User: What surface does this antibody Fv cover on its target, an ATP-cone domain-containing protein from Clostridiaceae?

Target: MKIIKKDGRIQDLEVEKIKNSIWGASKDSNTIINESDLKILTNRVIKIVTEIRGRDGITSSYEVQAIIIESLYKDGFKRIANAYLRY

Starting design: VH: QVQLVQSGGGLVQPGGSLRVSCAASGFTLSGYYMDWVRQAPGKGFEWVGRSFQMRLYSTTEYAASVRGRFTISRHTSEDLLYLELNTVKTEDTAVYFCAREFLELDSSGSPLDLFEIWGQGTMVTVSS VL: DIQMTQSPSSVSASVGDRVIITCRASQGISSYLAWYQQKPGRAPRLLIYDASTLYSGVPSRFSGRGSGTEFTLTINSLQPEDFATYYCQQFYKLPWTFGGGTKVEIK

Backbone model:
């Protein structure tokens, strides 16, 4: 899976970068998220993107961001989702 | 406890219709891929269909044998998954299971699209 | 569609025996294979995923291996509670397909 960054560069989509991005938003919102919930959220984002684009497909930073935000709202992490929106 | 509790089913005549229900307990259906899988008496399993629904994204897939006759739907506020069987045939006689797909990734970061949690099953009998 | 063929269709064995069940795919599926156990009148239970990884709570006497087109489930020391039918399932591509099952009977 590849990702088009906001500056137009193409990179490999890295699971750890998604996980770290959600963790950073958690810290920015002063909301505690446990490792289990973080794993579930991260894995859901990857599953959705892979189903939309295919295993060897190309996604974008904007698409991934939208999926992260909706996943956070769905799981009740409204404060984290709102912090994520400000990026 | 995470579980899937099924209801509905029973006897239906060929060409008739029936609804089978699946209730999530201990988790929210939204954001999970959910499947229907059936098992004819004394036989193995046949995948029936797959559903995913979130506000921005939804998809439904059907096995060729049921496409156009069966419908998968959800009642999101009640955490209910439905299978509507329409224009049923005798070969639709089976125990129908709902299942929640696993949310694990393999070592390469690819999804594992298999069934972690199963409902108890609901018998549907199509007979005159 | 990917056809999954299991063998044997049934086996009769004693407590303590080693049982080996084979599953073959009609095309390469990498390691995208799961094993389920089903007892009479009950829903299936996940045993092994990704061909060889043991699901949480599954006894270590169960093991899986294989890649590509040929896979095995091994029960190293059969216990009375292992009487059941075992199914493989590929999750490489839709439609998801299952093997025909292997019934394990305890003597």
């Amino acid at each position: 899976m590849k990702i088009i960054k906001k500056d137009g560069r193409i990179q490999d989509l890295e699971v750890e970068k998604i996980k770290n991005s959600i963790w950073g938003a958690s810290k920015d919102s002063n909301t505690i998220i446990n490792e289990s919930d973080l794993k579930i959220l991260t894995n859901r984002v990857i599953k959705i993107v892979t189903e939309i684009r295919g295993r060897d497909g190309i996604t974008s930073s904007y698409e991934v961001q939208a999926i992260i935000i909706e996943s956070l709202y769905k799981d009740g992490f409204k404060r984290i989702a709102n912090a994520y929106l400000r990026y | 406890q995470v579980q899937l509790v099924q209801s509905g089913g029973g006897l239906v005549q060929p060409g008739g219709s029936l609804r089978v229900s699946c209730a999530a307990s201990g988790f929210t259906l939204s954001g999970y891929y959910m499947d229907w899988v059936r098992q004819a008496p004394g036989k193995g399993f046949e995948w029936v269909g797959r559903s995913f629904q979130m506000r921005l994204y939804s998809t439904t897939e059907y096995a060729a044998s049921v496409r156009g006759r069966f419908t998968i739907s959800r009642h999101t506020s009640e955490d209910l998954l439905y299978l509507e069987l329409n224009t049923v045939k005798t070969e639709d006689t089976a125990v129908y299971f709902c299942a929640r797909e696993f949310l694990e990734l393999d070592s390469s970061g690819s999804p594992l699209d298999l069934f972690e949690i199963w409902g108890q099953g609901t018998m549907v009998t199509v007979s005159s | 569609d990917i056809q999954m063929t299991q063998s044997p269709s049934s086996v009769s064995a004693s407590v303590g025996d080693r049982v080996i069940i084979t599953c073959r795919a009609s095309q390469g599926i990498s390691s995208y294979l799961a094993w389920y156990q089903q007892k009479p009148g009950r829903a299936p239970r996940l045993l092994i995923y990704d061909a060889s990884t043991l699901y949480s709570g599954v006894p270590s006497r169960f093991s899986g291996r294989g890649s590509g087109t040929e896979f095995t489930l091994t029960i190293n020391s059969l216990q009375p509670e292992d009487f059941a039918t075992y199914y493989c399932q590929q999750f490489y591509k839709l439609p998801w397909t299952f093997g025909g099952g292997t019934k394990v009977e305890i003597k």

Expert: It covers a mostly helical face where isoleucines lie among charged side chains. All structures and binding outcomes here are predictions from modeled complexes, not measurements. Numbering runs sequentially along each chain, and residues without a heavy-chain or light-chain label are the target's.

User: What does heavy-chain glycine 31 to tryptophan do? That CDR-H1 glycine makes a backbone hydrogen bond to Arg44.

Expert: Predicted binding is unchanged, so the starting design stays. The tryptophan packs against Ile40 and Asp75 and hydrogen-bonds to Asp75, but losing the Arg44 bond and heavy-chain Ser30's packing on Lys74 may offset that.

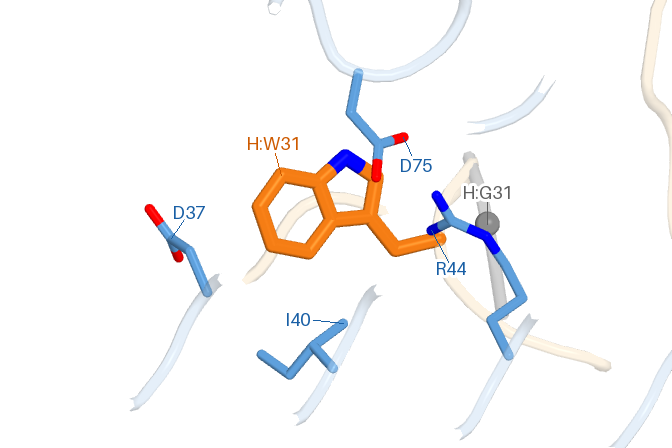
Heavy-chain glycine 31 to tryptophan near Ile40, Arg44 and Asp75, with old side chains gray, new ones orange and target residues blue. Throughout, dashed lines are the polar contacts of just the one model drawn; the text counts only contacts that most of the models share.

User: Consider heavy-chain methionine 54 to valine, tyrosine 57 to lysine and proline 111 to tryptophan. The methionine touches Ile48, Glu70 and Ser71, the tyrosine Ile52 and Ile67, and the proline Lys47 and Thr50.

Expert: This mutant badly underperforms in silico, with no reliable pose. Putting a charge against isoleucines or crowding the proline's site could each be responsible.

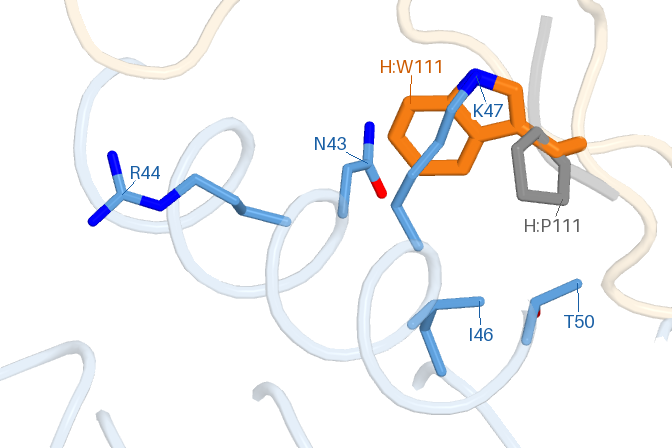
Heavy-chain proline 111 to tryptophan near Ile46, Lys47 and Thr50.

User: And heavy-chain arginine 50 to tryptophan with light-chain tyrosine 92 to aspartate? The arginine pairs with Glu51 but sits near the like-charged Lys47; the tyrosine grazes Arg55.

Expert: It comes out behind in the prediction. The tryptophan packs on Glu51, and the aspartate makes a backbone hydrogen bond to Arg55. The lost salt bridge may matter more than the repulsion removed.

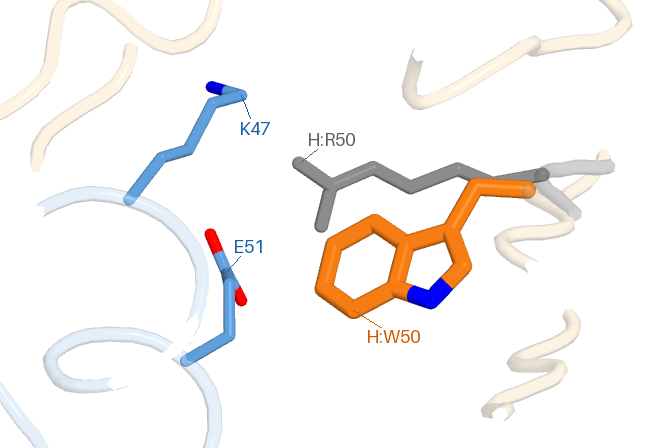
Heavy-chain arginine 50 to tryptophan beside Lys47 and Glu51.

User: What about heavy-chain proline 111 to glycine and leucine 112 to phenylalanine, in CDR-H3? The proline rests on Lys47 and Thr50, and the leucine brushes Lys47.

Expert: Predicted binding is sharply reduced, and no dependable pose emerges. Glycine may loosen a loop that proline stiffens, though the phenylalanine could also interfere.

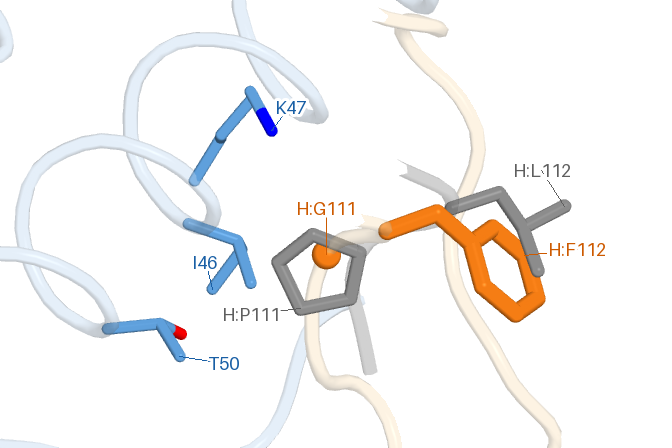
Heavy-chain proline 111 to glycine and leucine 112 to phenylalanine near Ile46, Lys47 and Thr50.

User: Suppose heavy-chain glycine 31 to tryptophan joins heavy-chain glutamine 53 to aspartate and light-chain tyrosine 92 to glutamine. The glycine bonds to Arg44, the glutamine has no stable contact, and the tyrosine grazes Arg55.

Expert: This mutant outperforms the start in silico and becomes the best design so far. The tryptophan covers Asp37, Ile40 and Asp75, bonding to Asp75 while keeping the Arg44 backbone bond. The aspartate makes a backbone hydrogen bond to Lys74, and the new glutamine only skims Arg55. Since tryptophan alone is neutral, the gain presumably needs one or both companions.

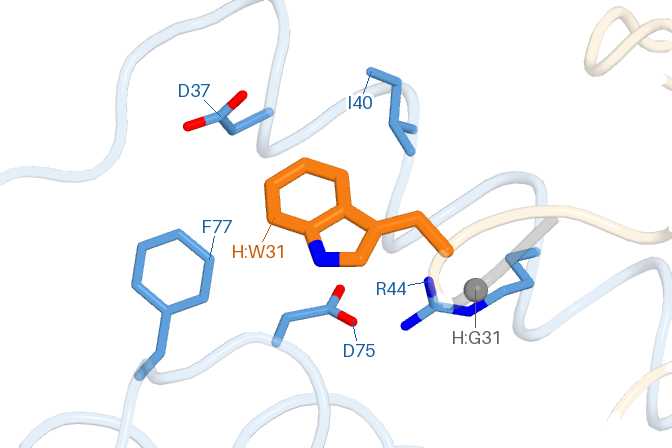
Heavy-chain glycine 31 to tryptophan among Asp37, Ile40, Arg44, Asp75 and Phe77.

User: From there, what about heavy-chain serine 30 to aspartate, tyrosine 57 to serine and glutamate 101 to aspartate? They contact, respectively, Lys74, the Ile48 and Ile52 pair, and Lys47.

Expert: Predicted binding is greatly reduced. The aspartates form salt bridges with Lys74 and Lys47, but the new serine loses touch with the target. Uncovering the isoleucines is a plausible cause, and heavy-chain Trp31 also leaves Ile40.

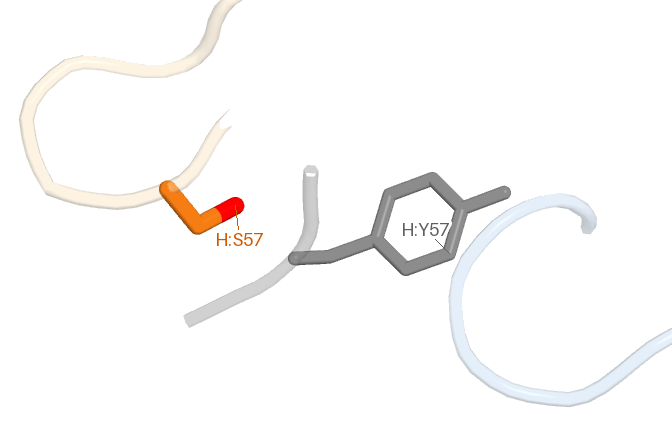
Heavy-chain tyrosine 57 to serine, with no target residue close enough to draw.

User: How about heavy-chain tryptophan 31 to glycine and glutamate 104 to leucine? The tryptophan spans Asp37, Ile40 and Asp75, and the glutamate pairs with Lys39.

Expert: The mutant comes out far behind in the prediction. Glycine keeps only the Arg44 backbone bond, and leucine merely brushes Lys39 and Asn43. Lost packing and the lost salt bridge may both contribute.

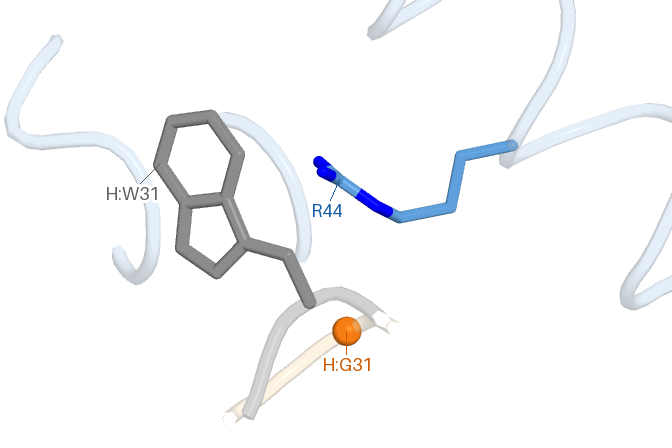
Heavy-chain tryptophan 31 to glycine beside Arg44.

User: Take heavy-chain leucine 103 to glutamine, glycine 109 to methionine and proline 111 to leucine. The leucine contacts Asn43 and Arg44, the glycine skims Val15 and Ile46, and the proline contacts Ile46, Lys47, Thr50 and Arg55.

Expert: It underperforms heavily in silico and finds no convincing pose. Replacing both a glycine and a proline may reshape CDR-H3, though no single mutation can be blamed.

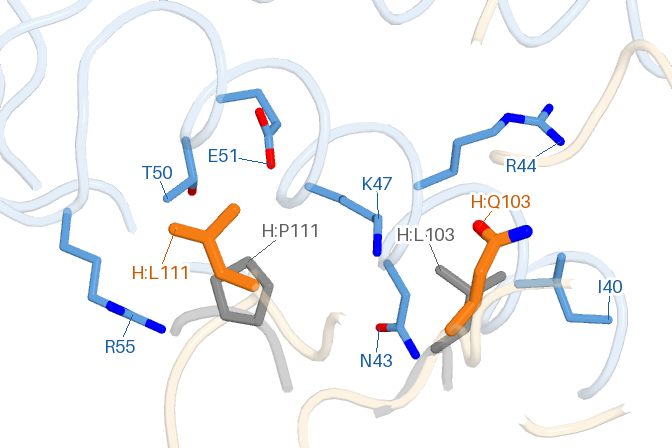
Heavy-chain leucine 103 to glutamine and proline 111 to leucine near Asn43, Arg44, Lys47 and Thr50.

User: What happens with heavy-chain aspartate 113 to tryptophan? The aspartate forms salt bridges with Lys47 and Arg55.

Expert: Predicted binding is severely reduced, with no trustworthy pose. In this setting, the ring apparently cannot make up for the charge pairing it removes.

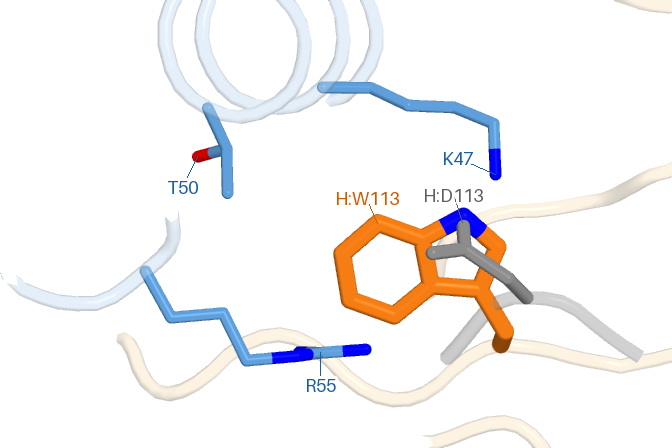
Heavy-chain aspartate 113 to tryptophan near Lys47, Thr50 and Arg55.

User: And heavy-chain tyrosine 57 to histidine with serine 110 to tryptophan? The tyrosine lies on Ile48 and Ile52, while the serine hardly reaches Arg55.

Expert: The pair comes out behind in the prediction. Histidine keeps both isoleucines, and tryptophan reaches Met1, Thr50 and Arg55. Those contacts don't explain the drop, though heavy-chain Tyr33 and Phe52 lose some packing.

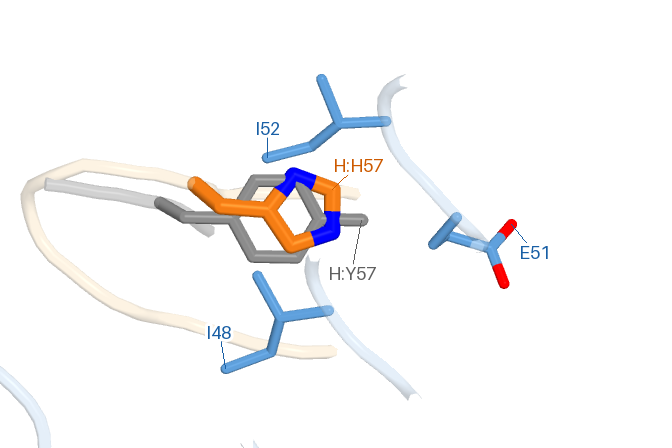
Heavy-chain tyrosine 57 to histidine beside Ile48, Glu51 and Ile52.

User: Consider heavy-chain tyrosine 33 to asparagine, proline 111 to isoleucine and leucine 112 to threonine. All touch Lys47, the leucine only faintly; the tyrosine also contacts Ile48, and the proline Ile46, Thr50 and Arg55.

Expert: Predicted binding is much reduced. Asparagine loses Ile48, isoleucine keeps just Ile46 and Lys47, and threonine still grazes Lys47. Thinner packing along this helix is a likely reason.

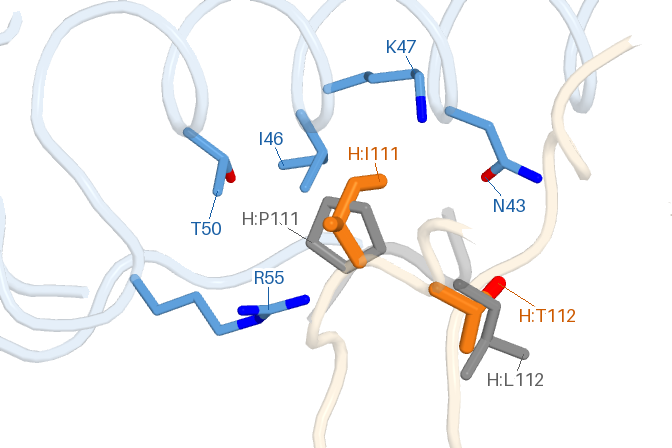
Heavy-chain proline 111 to isoleucine and leucine 112 to threonine near Ile46, Lys47 and Thr50.

User: What about light-chain tyrosine 32 to asparagine and phenylalanine 91 to glutamine? The tyrosine packs against Arg55, and the phenylalanine makes a backbone hydrogen bond to it.

Expert: This mutant underperforms in silico. Asparagine loses contact and glutamine scarcely reaches Arg55, suggesting that the arginine's flat, charged tip prefers aromatic neighbors.

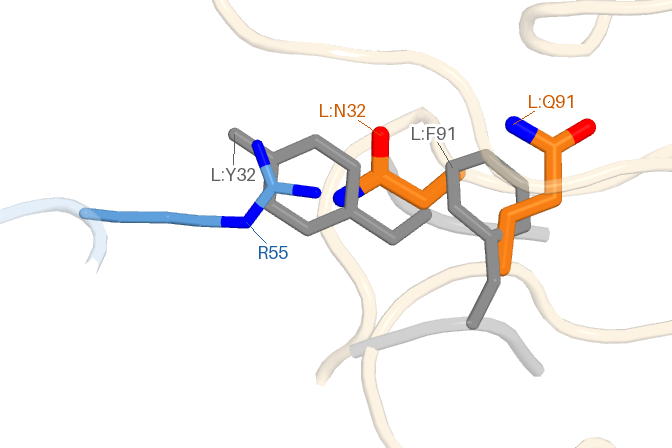
Light-chain tyrosine 32 to asparagine and phenylalanine 91 to glutamine beside Arg55.

User: And light-chain phenylalanine 91 to tyrosine, at that same Arg55 backbone bond?

Expert: Predicted binding is improved, making this the best design so far. The bond persists, while heavy-chain Tyr33 and Tyr57 gain hydrogen bonds to Glu51 and heavy-chain Leu103 reaches Ile40. The added hydroxyl may act indirectly by settling neighboring loops.

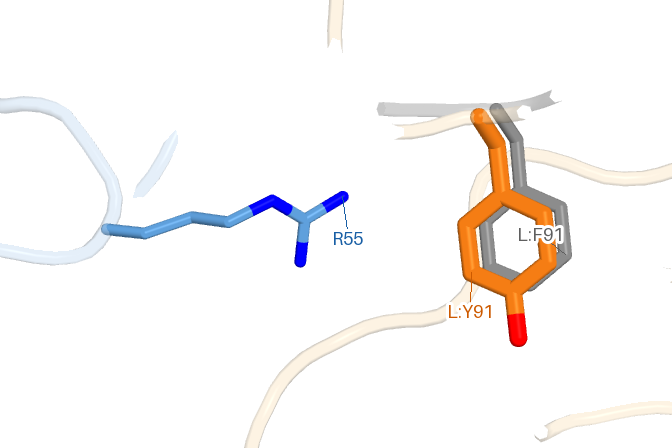
Light-chain phenylalanine 91 to tyrosine beside Arg55.

User: On that design, what about heavy-chain aspartate 113 to tryptophan with glutamate 116 to aspartate? Aspartate 113 pairs with Lys47 and Arg55; the glutamate has no lasting target contact.

Expert: It comes out ahead in the prediction and is now the best design so far. The tryptophan packs against Lys47, Thr50, Glu51 and Arg55 and hydrogen-bonds to Glu51, while the new aspartate stays off the target. Because this tryptophan fares so poorly alone in the earlier design, it may need heavy-chain Asp116, light-chain Tyr91 or both to fit.

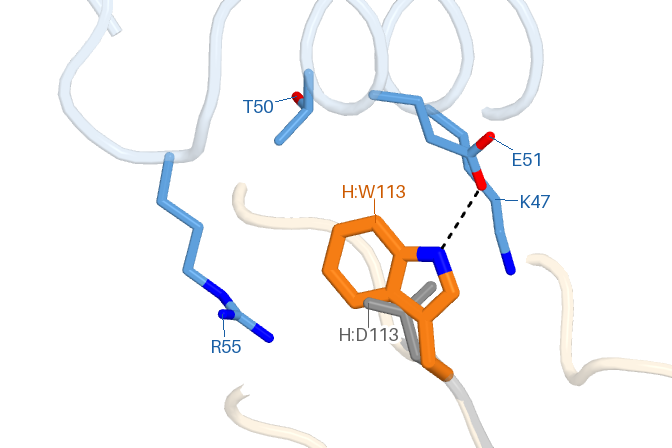
Heavy-chain aspartate 113 to tryptophan among Lys47, Thr50, Glu51 and Arg55.

User: How do heavy-chain phenylalanine 52 to aspartate and threonine 59 to tyrosine fare? The phenylalanine lies against Arg44, Ile48 and Lys74, and the threonine hydrogen-bonds to Glu51.

Expert: Predicted binding is reduced. Neither replacement holds a contact, and a new salt bridge from heavy-chain Asp53 to Lys74 apparently cannot repay the lost packing and hydrogen bond.

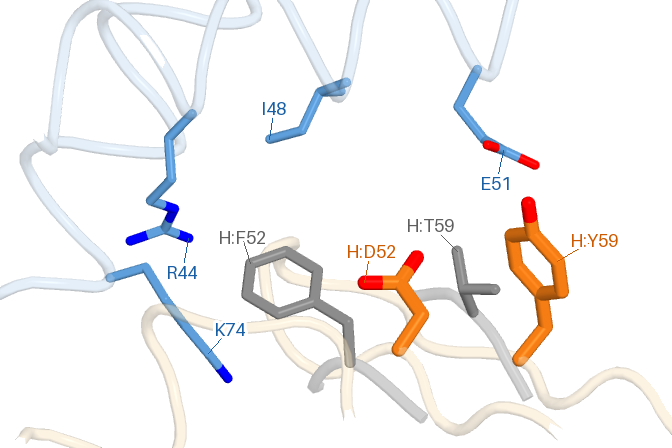
Heavy-chain phenylalanine 52 to aspartate and threonine 59 to tyrosine near Arg44, Ile48, Glu51 and Lys74.

User: What about heavy-chain leucine 112 to tryptophan and light-chain glutamine 92 to tyrosine? They make backbone hydrogen bonds to Lys47 and Arg55, respectively.

Expert: The prediction puts this mutant far behind, without a credible pose. Two larger rings may crowd the area around heavy-chain Trp113.

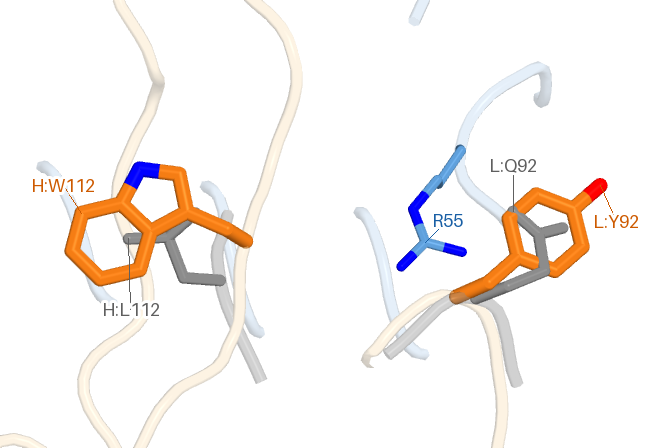
Heavy-chain leucine 112 to tryptophan and light-chain glutamine 92 to tyrosine, shown with Arg55.

User: And heavy-chain serine 30 to glycine, tyrosine 32 to leucine and methionine 54 to tryptophan? The serine bonds to Lys74, the tyrosine brushes Ile40, and the methionine contacts Ile48, Glu70, Ser71 and Lys74.

Expert: The mutant underperforms in silico. Glycine loses Lys74, leucine grazes Arg44, and the new tryptophan covers Ile48, Ile67 and Glu70. Heavy-chain Trp31 shifts off Asp37 and Ile40, so a disturbed CDR-H1 may be the cost.

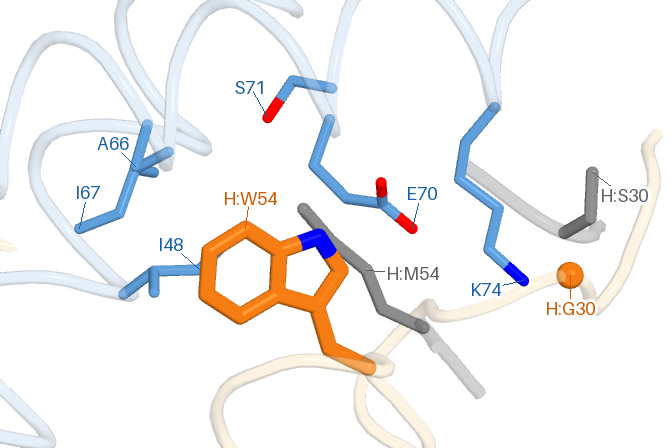
Heavy-chain serine 30 to glycine and methionine 54 to tryptophan near Ile48, Ile67, Glu70 and Lys74.

User: Which design is best overall?

Expert: The one carrying heavy-chain Trp31, Asp53, Trp113 and Asp116 with light-chain Tyr91 and Gln92. Its predicted binding is greatly improved over the start, and its modeled interface is confident.

Final design: VH: QVQLVQSGGGLVQPGGSLRVSCAASGFTLSWYYMDWVRQAPGKGFEWVGRSFDMRLYSTTEYAASVRGRFTISRHTSEDLLYLELNTVKTEDTAVYFCAREFLELDSSGSPLWLFDIWGQGTMVTVSS VL: DIQMTQSPSSVSASVGDRVIITCRASQGISSYLAWYQQKPGRAPRLLIYDASTLYSGVPSRFSGRGSGTEFTLTINSLQPEDFATYYCQQYQKLPWTFGGGTKVEIK

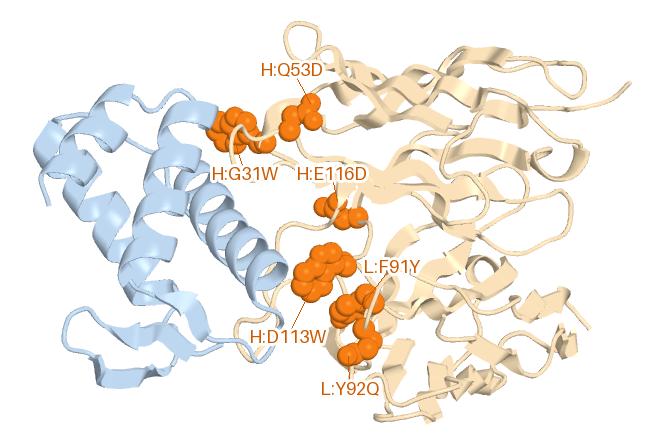
The final complex, with the target pale blue, the binder pale orange and side chains that differ from the start as orange spheres.

User: What does this target want from a binder?

Expert: The predictions favor large nonpolar side chains over its isoleucines: heavy-chain Trp31 on Ile40, and heavy-chain Phe52, Met54 and Tyr57 around Ile48. Heavy-chain Leu103, Leu105 and Pro111 follow the helix from Ile40 to Thr50, and heavy-chain Tyr33 covers Lys47 and Glu51.

They also favor complementary charges, with heavy-chain Glu104, Glu101 and Arg50 facing Lys39, Lys47 and Glu51. Arg55 suits aromatic neighbors, namely light-chain Tyr32 and Tyr91 and, in the right surroundings, heavy-chain Trp113.

They argue against swapping interface aromatics for small polar residues, replacing heavy-chain Pro111, or enlarging heavy-chain Leu112, although those warnings all come from mutants with several mutations.